The target is a Trm112 family protein from a Xanthomonadales bacterium, or possibly one domain of it. The site combines its N-terminal helix and neighbouring loops with a largely hydrophobic loop from later in the chain.

Target sequence: MDRRLLEILCCPATRVALRPVDREGLDRLNQQIRQGDVRRIDGAVQVDDLQEALITVDAQRIYRIDDGIPVLLADEGIAGSQFPEFR

The binder was a nanobody (VHH), which started as: QVQLQESGGGLVQAGGSLRLSCAASGHGIRILAAGWFRQAPGKEREFVGAINWETGITSYADSVKDRFTISRDNAKNTVYLEMNNLKPEDTAVYYCAALILIYEGGIPRSTYFYWGQGTQVTVSS

The two are predicted to dock like this:
Amino acid sequence: MDRRLLEILCCPATRVALRPVDREGLDRLNQQIRQGDVRRIDGAVQVDDLQEALITVDAQRIYRIDDGIPVLLADEGIAGSQFPEFR
Amino acid sequence: QVQLQESGGGLVQAGGSLRLSCAASGHGIRILAAGWFRQAPGKEREFVGAINWETGITSYADSVKDRFTISRDNAKNTVYLEMNNLKPEDTAVYYCAALILIYEGGIPRSTYFYWGQGTQVTVSS
Repeated sequence: MDRRLLEILCCPATRVALRPVDREGLDRLNQQIRQGDVRRIDGAVQVDDLQEALITVDAQRIYRIDDGIPVLLADEGIAGSQFPEFR
Repeated sequence: QVQLQESGGGLVQAGGSLRLSCAASGHGIRILAAGWFRQAPGKEREFVGAINWETGITSYADSVKDRFTISRDNAKNTVYLEMNNLKPEDTAVYYCAALILIYEGGIPRSTYFYWGQGTQVTVSS
């Protein structure tokens, strides 16, 4: 999906603007996912590595991008409180 | 099934104006964002502009800024492209695209990205 379309998206729960998670942040996120330490807001454990991700500019919510398409479902987000380093 | 259908293309003189429409059809849909792209013969498809459906915030390519305006009509699930002061270099097939949230049984189920079929805009000098 075109980057400029991604830039106008907002969080489905809070309407806060989203930004891409950079490669270093994504690698750290995926390391914790592989350890089984990451939960979605709906309580499910995130099992698969993320290909790409968006994070709210306040770092409170993370949404995965699957095959270039953002999964903007509020309950399937990852709470940013698990990753204070993204602030 | 979701479909995007563009309309409003045609032939227009340089300096003229044209309004494109793109209607999304389907059951249980919510448009999250919509945009316009264009492709001239022998060139790659390029971004024209986009709109966030909820907030109405727009973004435009530099080449069309101040000449083109994107708007939407929530009741009709339709995005518009208003093109003013058209130039021969604006000649292209214009495509709409949208990120759409699909509901099933009143529950948000998935997000998908859709493309329209395209509409030809030709600007003569």

Nothing here was measured experimentally; both the structures and the binding effects are computational predictions. Numbering is sequential along each chain and follows no antibody scheme. Each design was made from, and compared with, the best one so far, called the reference.

The first design was L99E, in CDR3, and its predicted affinity was severely compromised. The binder's Leu99 had nestled against Met1, Leu9 and Pro70 of the target, whereas the glutamate variant could not be placed reliably. Burying a carboxylate among nonpolar side chains is costly, which probably explains the loss.

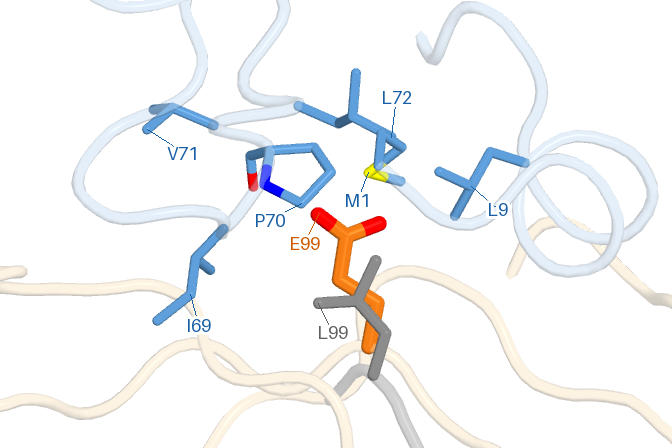
L99E near target Met1, Leu9 and Pro70, with the old side chain gray, the new one orange and target residues blue. Throughout, dashed lines are the polar contacts of just the one model drawn; the description keeps to bonds found in a majority of the models.

Next came P108L, also in CDR3, and modelled affinity worsened sharply. Pro108 had only grazed the target's Leu73, yet with leucine there was no trustworthy binding mode. So light a contact hardly explains this. Proline restricts the backbone, so it may have been holding the loop in shape.

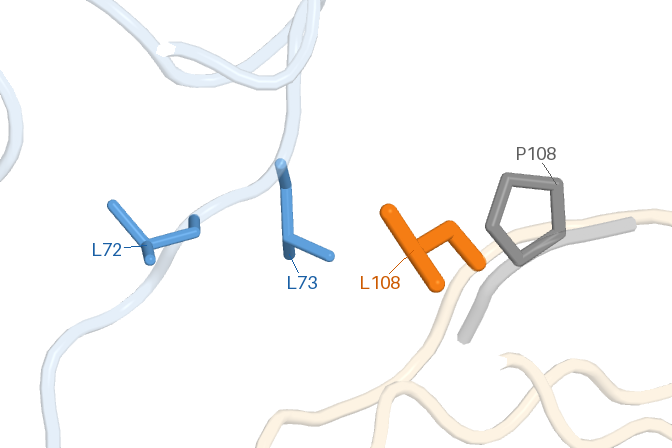
P108L beside target Leu72 and Leu73.

Computed against the reference, F113M was negative for binding. The CDR3 phenylalanine had rested on target Met1, Leu5 and Ile69, and methionine left the complex's arrangement uncertain. Both are hydrophobic, so the ring's breadth and rigidity presumably mattered.

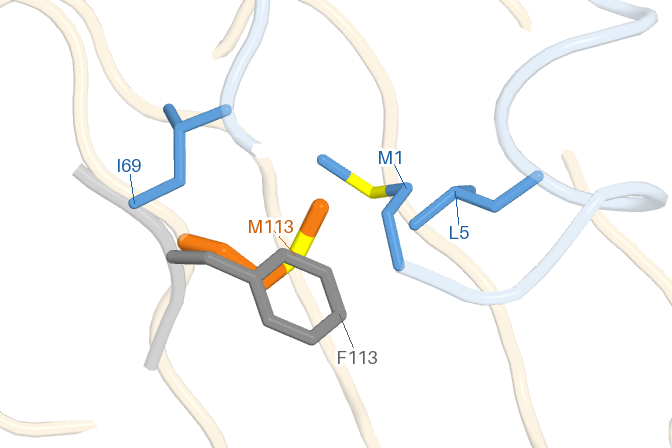
F113M among target Met1, Leu5 and Ile69.

The N52V variant was predicted to bind far more weakly. In CDR2, Asn52 had lain against the target's Ile8 and hydrogen-bonded to its backbone. The variant gave no dependable complex to inspect, but a valine side chain cannot make that bond, a likely reason for the drop.

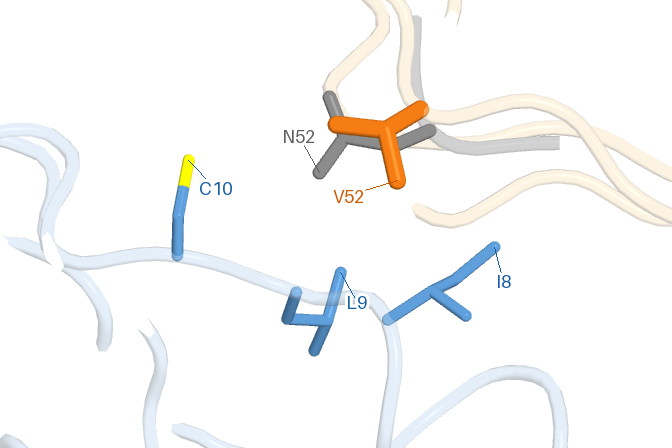
N52V next to target Ile8, Leu9 and Cys10.

Predicted affinity for E54D was improved, making it the new reference. Glu54 in CDR2 had formed a salt bridge with the target's Arg15. The shorter aspartate kept the negative charge and still touched Arg15, but without the salt bridge, so the contacts don't explain the gain.

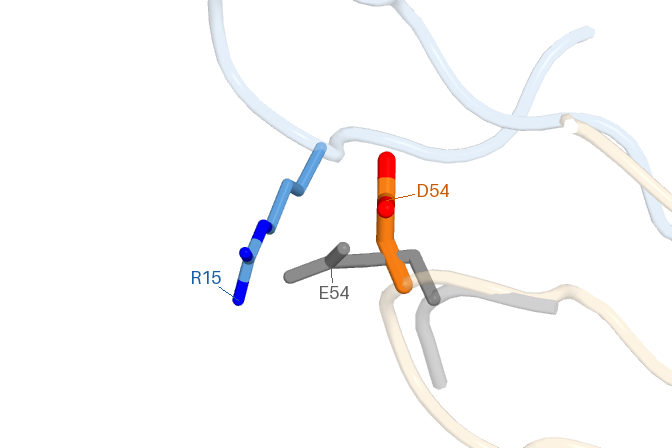
E54D with target Arg15.

With Y112S, modelled affinity improved, and the reference became E54D/Y112S. Tyrosine and serine at this CDR3 position both just brushed the target's Ile69. The large ring apparently added little to the interface, though the contacts don't show why removing it helped.

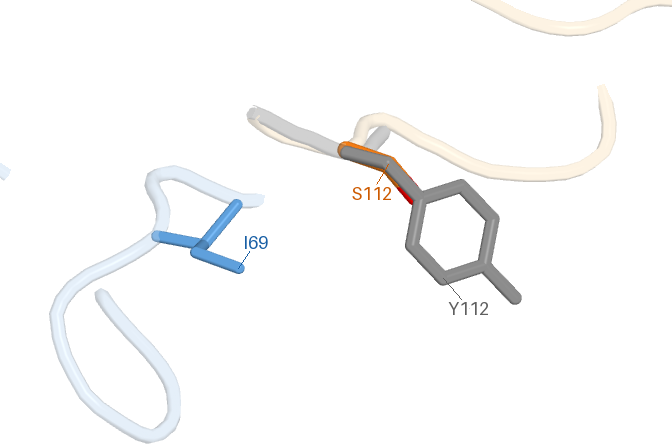
Y112S beside target Ile69.

Set against that reference, D54Y was computed to be negative for binding. Tyrosine leaned on the target's Arg15, as aspartate had. Aromatic rings can pair well with arginine, but here that seemingly did not make up for losing the complementary charge.

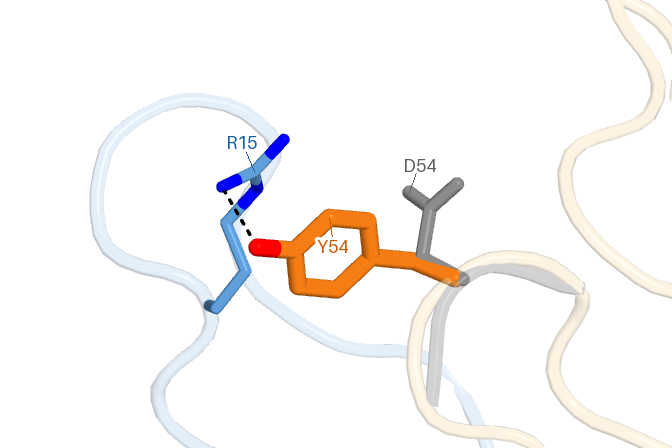
D54Y with target Arg15.

The T111S variant was expected to bind much more weakly. Thr111 in CDR3 had hydrogen-bonded to the backbone of target Pro70 and Leu72 while pressing against Leu72. Serine kept those bonds and touched target Val71, Leu72 and Leu73. Elsewhere, the binder's Arg30 gained a hydrogen bond to the backbone of target Pro12, while its Phe113 lost contact with target Ile69. Threonine's extra methyl may have steadied the loop and helped seat Phe113. New contacts alone were evidently no guide to the outcome.

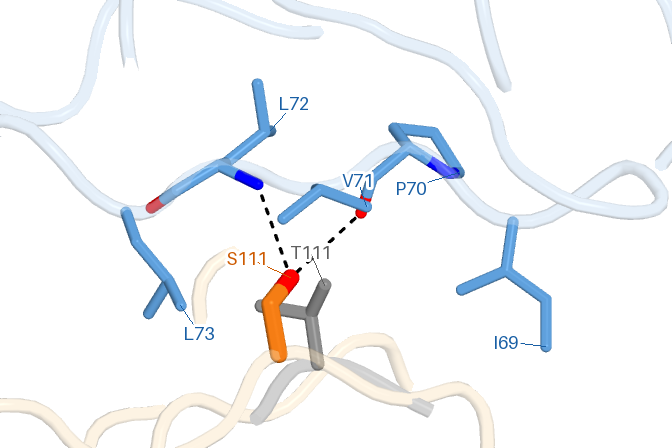
T111S along the target loop from Ile69 to Leu73.

For L101H, in CDR3, predicted affinity was badly compromised. Leucine had only skimmed the target's Leu73, whereas histidine lay against it and hydrogen-bonded to the backbone of target Leu72. However, the binder's Thr111 lost its bond to target Pro70 and its packing against Leu72. The histidine seems to have displaced interactions worth more than its own.

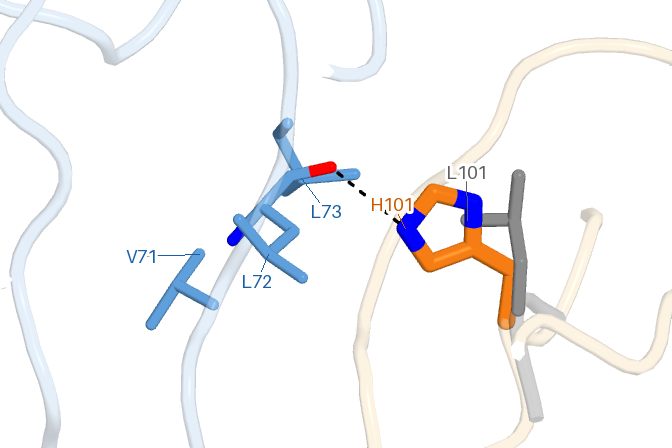
L101H near target Val71, Leu72 and Leu73.

With A50D, in CDR2, computed affinity fell steeply. Alanine had contacted the target's Ile8 in the reference. Aspartate reached both Leu5 and Ile8, and the binder's Phe113 picked up target Pro70. The likely problem was a charge pushed against the helix's hydrophobic face, giving up water with no polar partner in return.

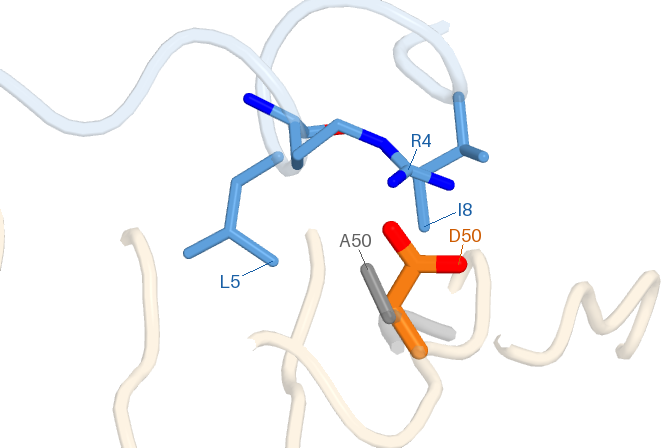
A50D by target Arg4, Leu5 and Ile8.

Compared with the reference, D54A came out negative for predicted binding. Alanine still touched the target's Arg15. With both a large and a small neutral residue falling short of aspartate, charge appeared to matter, while glutamate's result suggested that length did too.

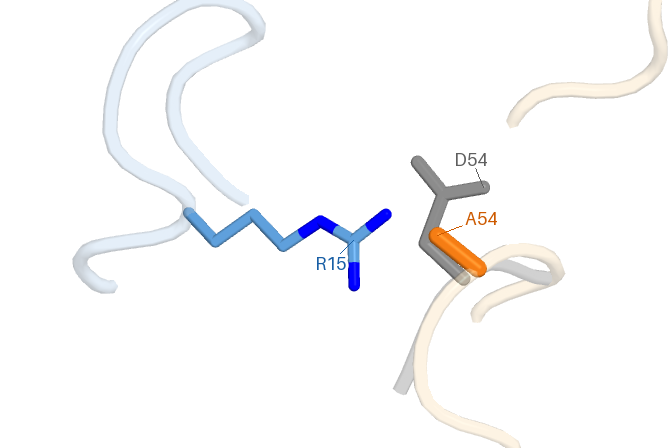
D54A with target Arg15.

The T55D variant was modelled as binding more weakly. Both the old and new CDR2 side chains made only marginal contact with the target's Cys10, leaving the loss unexplained. The apparent preference for an acid at binder position 54 did not extend to its neighbour.

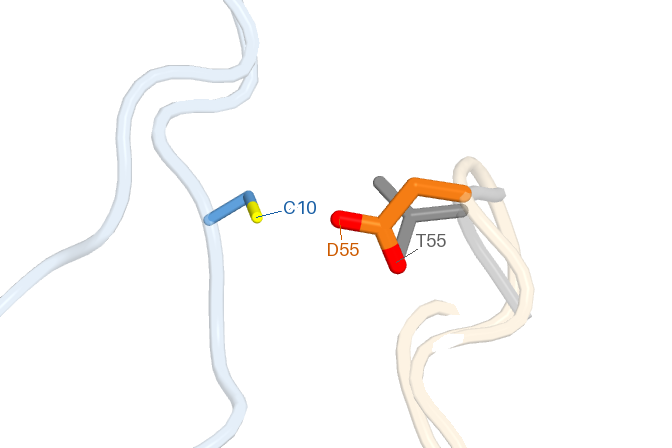
T55D near target Cys10.

Predicted affinity for S112N was essentially unaltered, so the reference kept Ser112. Asparagine, like serine, sat at the fringe of the target's Ile69. This position seemed to accept either small polar side chain.

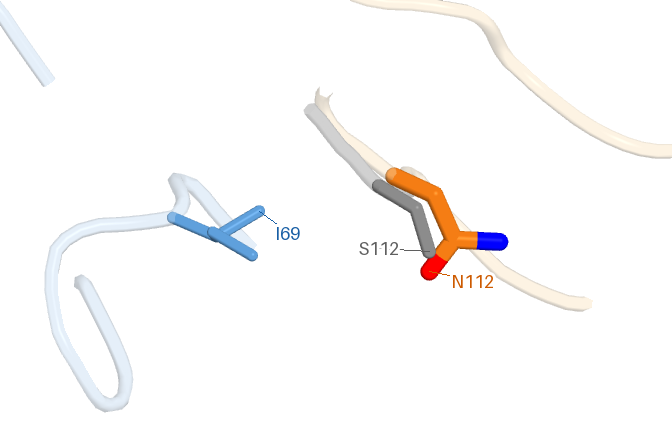
S112N beside target Ile69.

Then came T111G, and expected affinity worsened greatly. Threonine's hydrogen bonds to target Pro70 and Leu72 and its fit against Leu72 gave way to a complex too uncertain to interpret. Glycine removes the side chain and loosens the backbone. Together with the serine result, this suggested that threonine's branched shape supported the loop.

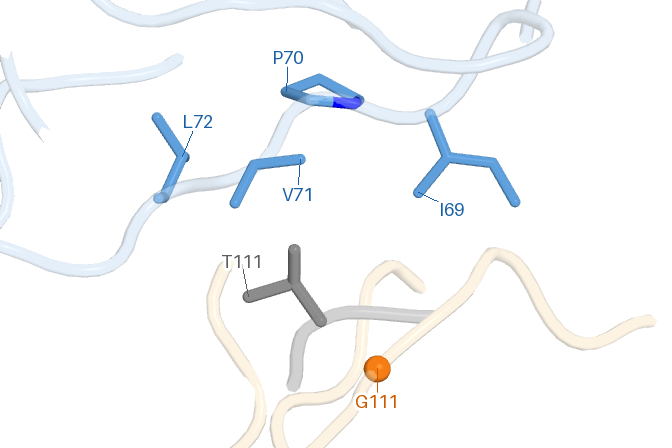
T111G, with the variant laid onto the earlier design's pose, near target Pro70, Val71 and Leu72.

Computed against the reference, S59T was about flat for binding and was not kept. In CDR2, serine had scarcely reached the target's Ile8, while threonine settled against it. That closer fit brought no evident benefit.

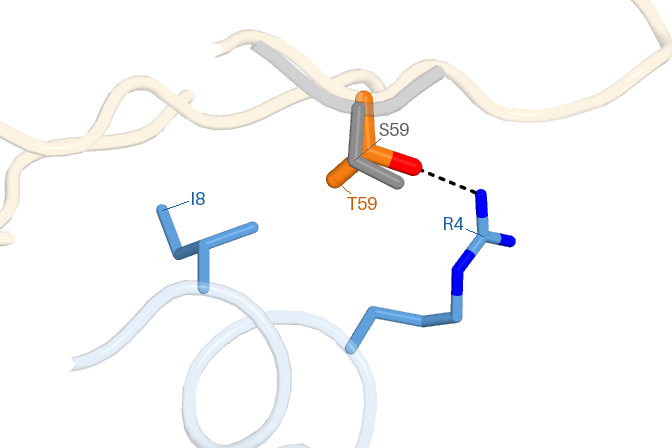
S59T near target Arg4 and Ile8.

The A33V variant was predicted to bind more strongly and became the reference. Ala33 in CDR1 had only lightly met target Leu5, Ile8 and Leu9. Valine fitted against each, although the binder's Ala50 lost its contact with Ile8. The added methyl groups probably filled spare room over this hydrophobic patch.

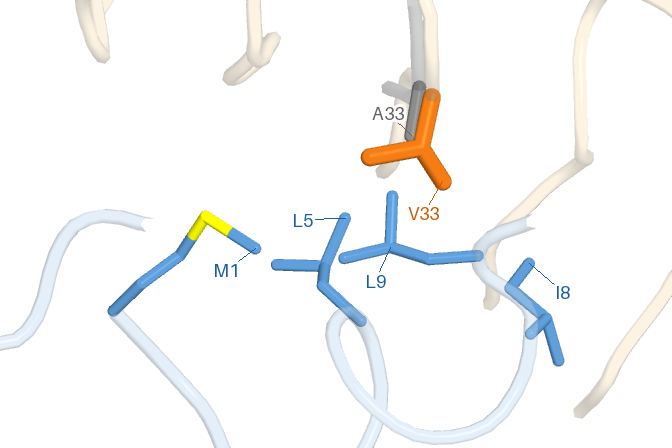
A33V among target Met1, Leu5, Ile8 and Leu9.

The best design overall was A33V/E54D/Y112S, with far better predicted binding than the starting nanobody and a confidently modelled interface.

Final sequence: QVQLQESGGGLVQAGGSLRLSCAASGHGIRILVAGWFRQAPGKEREFVGAINWDTGITSYADSVKDRFTISRDNAKNTVYLEMNNLKPEDTAVYYCAALILIYEGGIPRSTSFYWGQGTQVTVSS

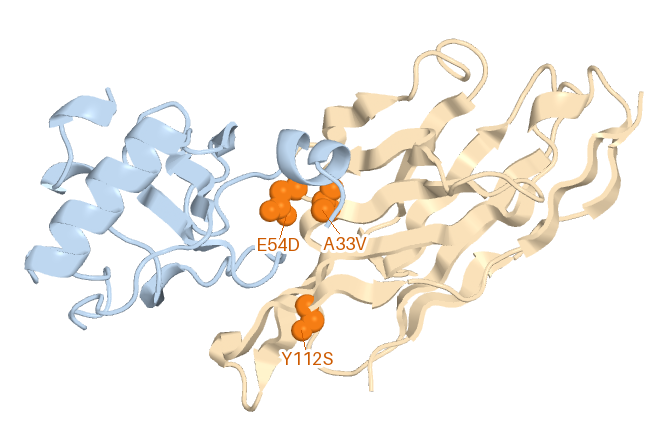
The whole final complex, with the target pale blue, the binder pale orange and the side chains changed by A33V/E54D/Y112S as orange spheres.

For this target, the predictions favor hydrophobic cover over its Met1, Leu5, Ile8, Leu9, Ile69 and Pro70, supplied by the binder's Val33, Leu99 and aromatic Phe113. They also favor hydrogen bonds to the target's backbone, from binder Asn52 to Ile8 and from binder Thr111 to Pro70 and Leu72, with even serine a poor substitute for that threonine. On the binder's periphery, they prefer a short acid at position 54 facing target Arg15, proline at 108 and a small polar residue at 112. The binder's Leu32 and framework Phe37, Phe47 and Tyr60 also met the target, but were never varied.

The changes to avoid, going by the predictions, are acids at binder positions 50 and 99 against the hydrophobic surface, aspartate at 55, and CDR3 mutations such as L101H that gain a contact while disturbing Thr111's hold on the target loop.